# Nanobody variants against a CMP/dCMP-type deaminase domain

The target is a CMP/dCMP-type deaminase domain-containing protein from the Terrabacteria group.

Target sequence: MEDHNRVASGDHTRHPEFELARWAANHLSPEERAQTTVYTSGEHCPMCAAAHGWVKLGRIVYAASSSQLAEWLQEFGVKPPRVRTLLIQEVITETEIIGPVPEFTEEIRELHRRFYGRKRAEG

Starting nanobody, numbered sequentially along the chain: DVQLQESGGGSVQAGGSLTLSCTASGLIPRDELLGWYRQAPGKERELIATIFSDGVSYYKDSVQGRFIITRDNTGDNTKSTVTLQMNRLKPEDTAVYYCNTVDLSDGRETWGQGTRVTVSS

This is the structural model for those sequences.
């Protein structure tokens, strides 16, 4: 899921996970980056996963998987992007990955439903 | 002109808990991190946790699981409060803790005045 303000500026690459990785590469030492945990509501897309791997950030914890998010978008009538749904593990190696976290599934799903429902109602 | 107001520091015995709070105002809805650094005596300032407006967060592993960063934005996104819940505190957590914002569009940072945390054994 993308931050609405950053995507609305026309730069669809400005995902929070990507921005964090790029910021870390420029402001943190390699040791600081390796000793980290990143928490996010949705599994990293391939772009974000690759950035995380190049920067050598540490553990990832995500609540909803990319396949869950893709299924919800289809249910909500949202056209899928041109980016394949890949597992983080299919993109990067040597990184501890924890997810999905089932107890948050319905909360995350409802947030996406409200986001896309509001957008369609507003036109 | 981002303005930061910090609170919540103090003294506590090892094993105890403290909650730090920082309210950032004057924000323009855009890419920014709000978070916490700390500086122990004789040490360099280090980032311990930071968080985006949508909740994506970063933790230094030495505090992961003990510290919890959360962020609450006002409806117009011109003000945010970031909270650091610090649990199971250890003497090595003794430091001055600084609230920090980073504007990711240009790298501009704003720093709080610092809040002292002392953990006694």
């Amino acid at each position: 899921m993308e931050d609405h303000n950053r995507v609305a500026s026309g730069d669809h690459t400005r995902h929070p996970e990507f921005e964090l990785a790029r910021w870390a590469a420029n402001h943190l030492s390699p040791e600081e980056r390796a000793q980290t945990t990143v928490y996010t509501s949705g599994e990293h897309c391939p772009m974000c996963a690759a950035a995380h791997g190049w920067v050598k950030l540490g553990r990832i914890v995500y609540a909803a998987s990319s396949s869950q998010l893709a299924e919800w978008l289809q249910e909500f009538g949202v056209k899928p992007p041109r980016v394949r749904t890949l597992l983080i593990q299919e993109v990067i190696t040597e990184t501890e990955i924890i997810g999905p976290v089932p107890e948050f599934t319905e909360e995350i799903r409802e947030l996406h439903r409200r986001f896309y429902g509001r957008k369609r109602a507003e036109g | 002109d981002v303005q930061l107001q910090e609170s919540g520091g103090g003294s506590v015995q090892a094993g105890g808990s403290l909650t730090l709070s920082c309210t950032a105002s004057g924000l323009i809805p855009r890419d920014e991190l709000l978070g916490w650094y700390r500086q122990a005596p004789g040490k360099e300032r280090e980032l311990i946790a930071t968080i985006f407006s949508d909740g994506v967060s970063y933790y230094k592993d030495s505090v992961q699981g003990r510290f919890i960063i959360t962020r609450d934005n006002t409806g117009d996104n011109t003000k945010s409060t970031v909270t650091l819940q610090m649990n199971r505190l250890k003497p090595e957590d003794t430091a001055v803790y600084y609230c920090n914002t980073v504007d990711l569009s240009d790298g501009r940072e704003t720093w709080g005045q610092g809040t002292r945390v002392t953990v006694s054994s």

All structures and effects on binding here are computed predictions, not measurements.

## F to M at position 52

Changing F to M at position 52 made the binder much stickier toward the target in the prediction. In CDR2, F52 had rested against the target's R6, P16, E19 and L20, whereas M52 kept only P16. The binder's D31 also lost its salt bridge to target R14.

Losing contacts does not explain a gain, though a flexible methionine may have fitted beside the helix more easily than a rigid ring. This variant became the baseline.

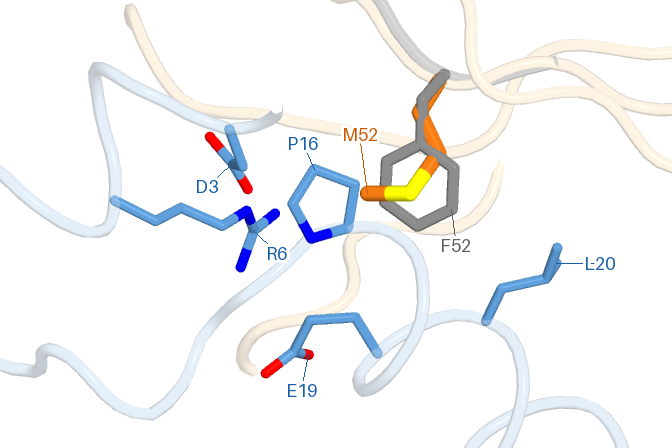
F to M at position 52 near target R6, P16, E19 and L20, with the old side chain gray, the new one orange and target residues blue. The close-ups each come from a single predicted structure, whose polar contacts are dashed; the description keeps to bonds found in a majority of the models.

## R to H at position 30

With R to H at position 30, predicted affinity was neither raised nor lowered. This CDR1 arginine had only grazed target R6, and histidine made no lasting contact, so there was probably little to lose. The baseline kept R30.

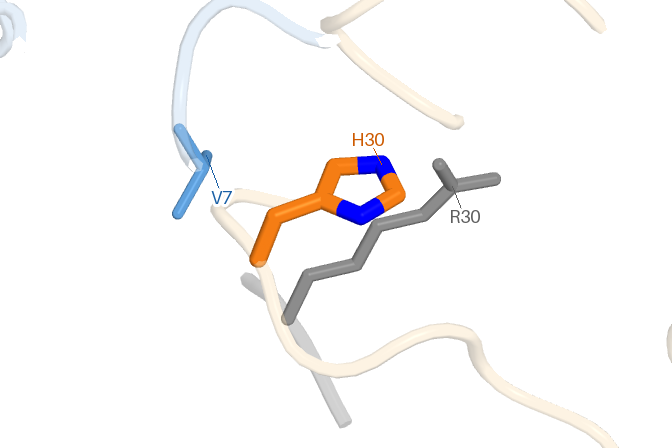
R to H at position 30, with target V7.

## D to Q at position 54 and Y to N at position 58

Changing D to Q at position 54 together with Y to N at position 58 worsened modelled binding greatly. Both sit in CDR2. Q54 kept the aspartate's contact with target P16 but lost E2, while N58 kept the tyrosine's contacts with L20 and T36 but lost L28. Binder V56 also came away from target T40, although D31 regained its salt bridge to R14.

A small, polar asparagine would be expected to cover leucines poorly, but the paired changes cannot be judged separately. Neither was kept.

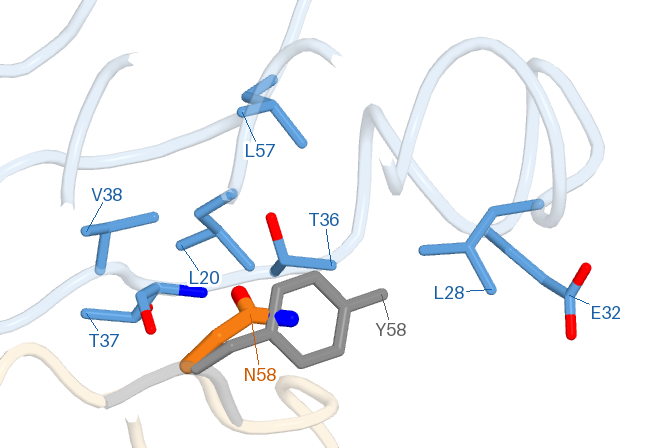
Y to N at position 58, with target residues including L20, L28 and T36.

## V to L at position 56 and V to Y at position 102

The combination of V to L at position 56 and V to Y at position 102 was predicted to enhance affinity. In CDR2, L56 retained the valine's contacts with target P16, E17 and T40 and also reached L20 and V38, spanning helix and strand. In CDR3, Y102 stayed on target W23 and added packing and a hydrogen bond with H27. Binder D61 gained a hydrogen bond to the backbone of target T36.

Both larger side chains plausibly covered surface that valine could not reach, so either or both may have helped. Both entered the baseline.

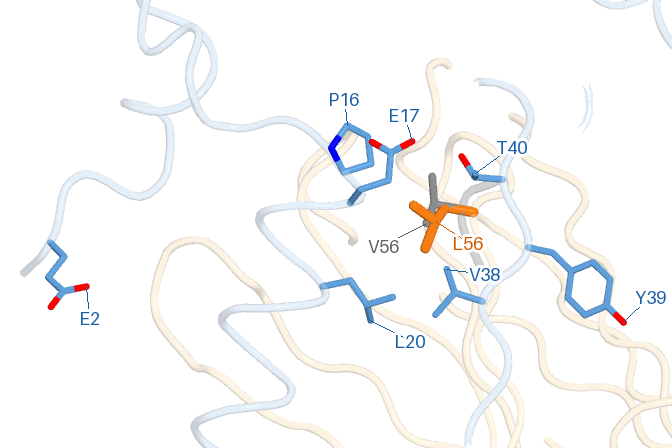
V to L at position 56, with target residues including P16, E17, L20, V38 and T40.

## L to T at position 56

Changing L to T at position 56 left the binder's predicted hold looser than the baseline's. Threonine touched only target P16, giving up E17, L20, V38 and T40. It is shorter and more polar than leucine, which suggests that this spot rewards nonpolar reach. L56 stayed.

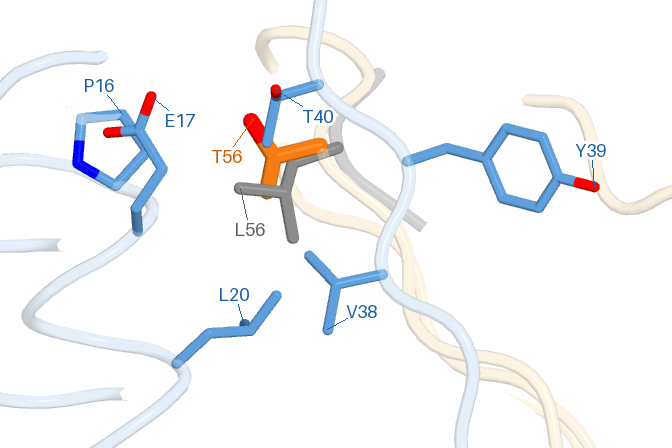
L to T at position 56, with target P16, E17, L20, V38, Y39 and T40.

## I to Q at position 28

With I to Q at position 28, computed binding held steady. Neither side chain at this CDR1 position made a persistent target contact, which probably explains why polarity mattered so little. The change was not kept.

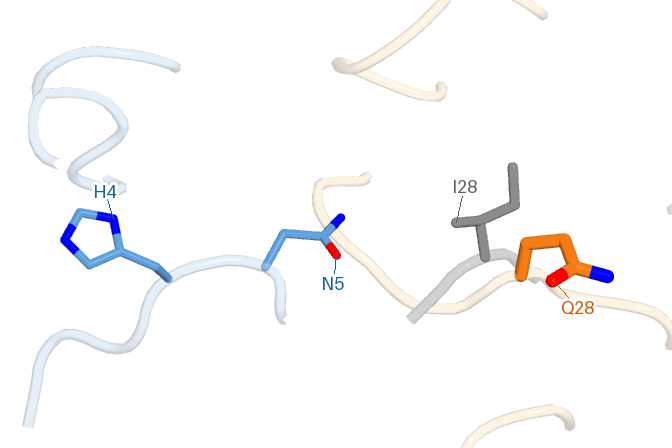
I to Q at position 28, with target H4 and N5.

## Y to L at position 102

Changing Y to L at position 102 made the modelled binder far less sticky. Leucine still lay against target W23 but lost both the packing and the hydrogen bond with H27. Binder D54 also lost contact with target P16.

Hydrophobicity alone was apparently not enough. Tyrosine offers a long, flat ring and a hydroxyl, suiting the aromatic W23 and polar H27 on neighboring helical turns, though this variant could not separate ring from hydroxyl. Y102 stayed.

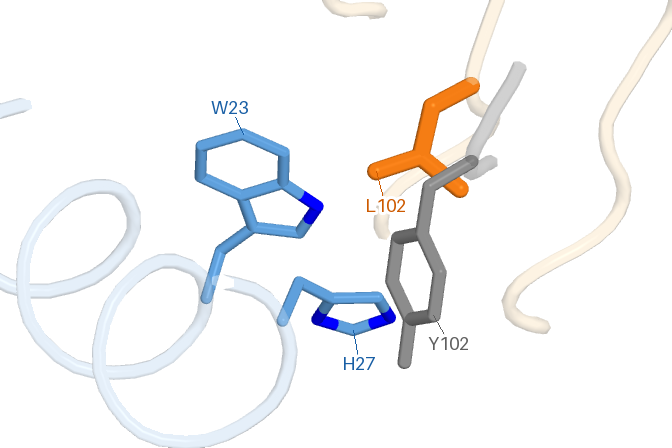
Y to L at position 102, with target W23 and H27.

## D to N at position 54

After D to N at position 54, expected affinity was about level with the baseline. Asparagine sat against target P16 as aspartate had, so the negative charge seemed dispensable. The baseline kept D54.

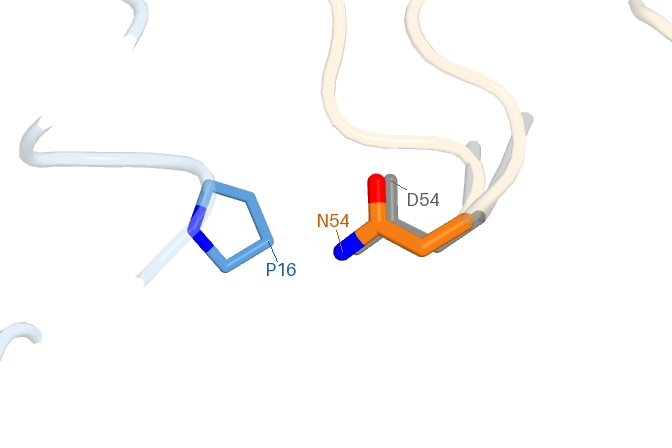
D to N at position 54, with target P16.

## S to G at position 105

Changing S to G at position 105 had no clear consequence for predicted binding. Both residues at this CDR3 position merely brushed target R14, so the serine hydroxyl probably contributed little. S105 was retained.

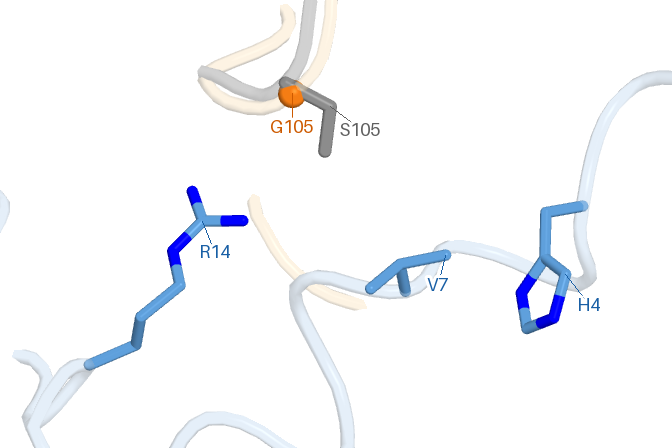
S to G at position 105, with target H4, V7 and R14.

## L to W at position 33 and Y to M at position 102

Pairing L to W at position 33 with Y to M at position 102 sharply reduced predicted affinity. In the baseline, L33 of CDR1 and Y102 both lay against target W23, and Y102 also hydrogen-bonded to H27. The variant could not be placed reliably on the target, so its contacts are unknown.

Tryptophan may have crowded W23, and methionine lacks tyrosine's ring and hydroxyl, but neither change can be singled out. Both were dropped.

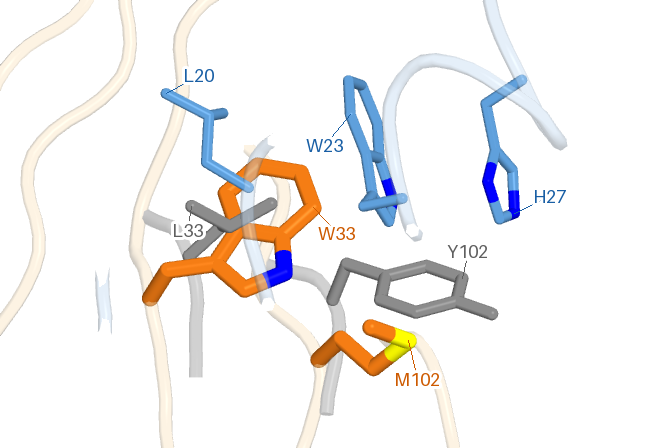
L to W at position 33 and Y to M at position 102, with target L20, W23 and H27.

## D to R at position 54

Changing D to R at position 54 left the computed hold about as it was. Arginine kept the contact with target P16 despite its greater length and opposite charge. Together with the asparagine result, this suggested a position largely indifferent to charge. D54 stayed.

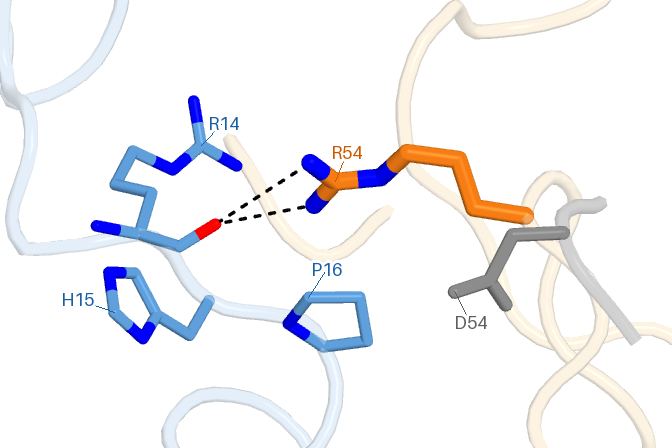
D to R at position 54, with target R14, H15 and P16.

## Y to S at position 59

With Y to S at position 59, modelled binding weakened. This CDR2 residue kept its backbone-to-backbone hydrogen bond with target T37, but serine lost the tyrosine's packing against Y39. Binder Q64 traded its packing on T37 for a hydrogen bond to it.

Backbone pairing survived, so the missing ring against the target's strand was the likely cost. Y59 was retained.

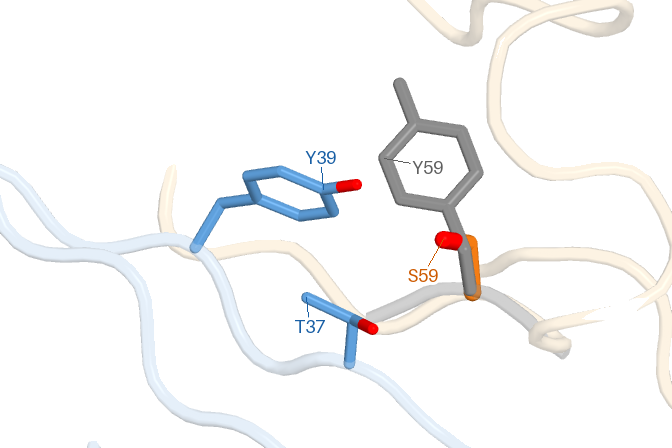
Y to S at position 59, with target T37 and Y39.

## R to K at position 108

Changing R to K at position 108 made the binder no more or less sticky in the prediction. This CDR3 swap preserved the positive charge, and neither residue engaged the target consistently. It was not carried forward.

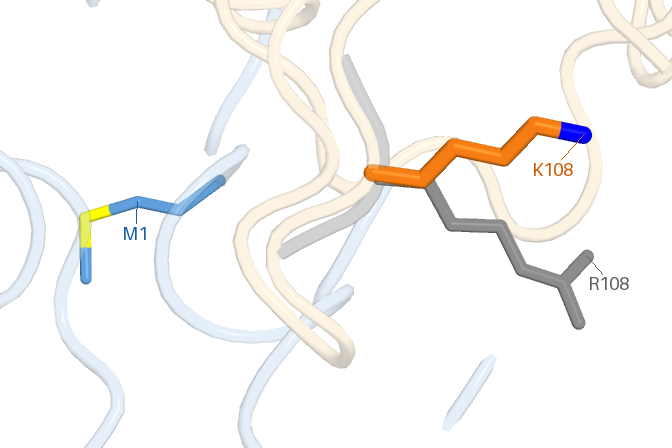
R to K at position 108, with target M1.

## D to I at position 106

With D to I at position 106, predicted affinity neither rose nor fell appreciably. Neither residue at this CDR3 position had a stable target contact. Binder S105 gained a hydrogen bond to target R14, but that loop contact brought no evident benefit. D106 stayed.

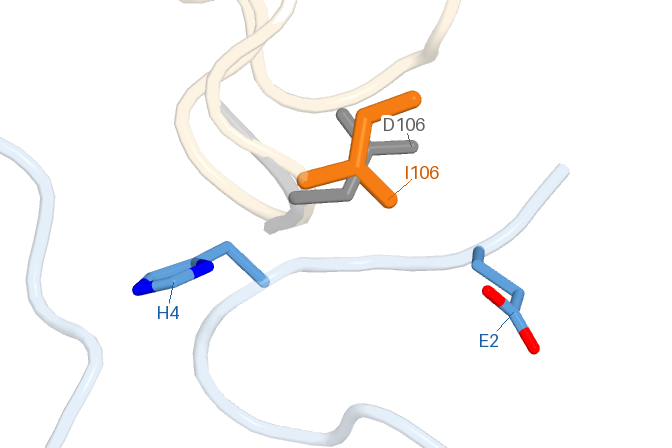
D to I at position 106, with target E2 and H4.

## Y to L at position 58

Changing Y to L at position 58 improved modelled binding. Leucine kept the contacts with target L20 and T36 and exchanged L28 for V38. Binder T50 came into contact with target W23, while D61 lost its hydrogen bond to the T36 backbone.

A compact, nonpolar side chain may have nested better between helix and strand. That would also fit the poor showing of the variant with polar N58, although it carried another change. L58 joined the baseline.

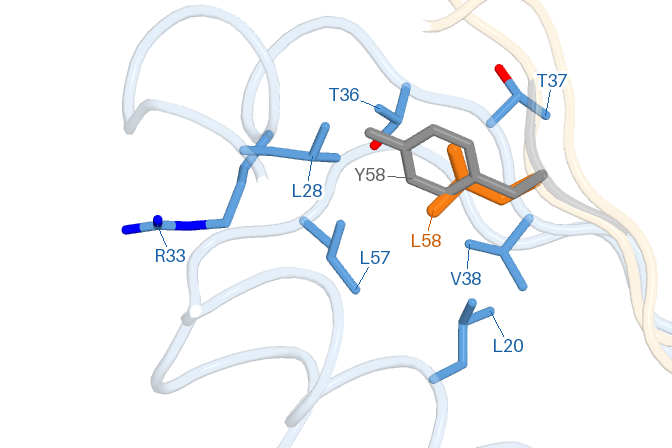
Y to L at position 58, with target residues including L20, L28, T36 and V38.

## What the predictions favor

The best design carried M52, L56, L58 and Y102. It was predicted to bind far better than the starting nanobody, with a confidently modelled interface.

Final sequence: DVQLQESGGGSVQAGGSLTLSCTASGLIPRDELLGWYRQAPGKERELIATIMSDGLSLYKDSVQGRFIITRDNTGDNTKSTVTLQMNRLKPEDTAVYYCNTYDLSDGRETWGQGTRVTVSS

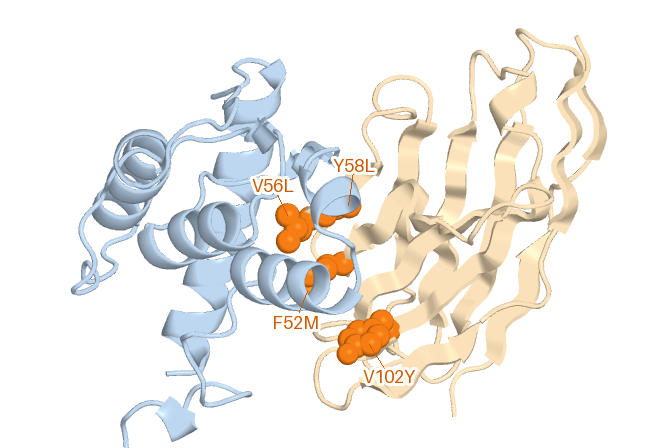
The final complex, with the target pale blue, the binder pale orange and side chains that differ from the start as orange spheres.

Along the target's helix and adjacent strand, the predictions favor nonpolar side chains of the right shape: methionine at binder position 52 against P16, and leucines at 56 and 58 covering L20 and reaching the strand around T36, V38 and T40. Near target W23 and H27 they favor tyrosine at 102, although its hydrogen bond was absent from the final model. Binder L33, L47, T50 and L104 also lay against W23.

At the strand's edge, binder S57 and Y59 paired through their backbones with target Y39 and T37, and the predictions favor keeping the Y59 ring against Y39. Framework residues D61 and Q64 added hydrogen bonds there but were never varied.

Binder positions 28, 30, 54, 105, 106 and 108 tolerated the single changes tried, without predicted gain. The predictions argue against small polar residues at 56 or 59 and leucine at 102, and against the pairs Q54 with N58 and W33 with M102.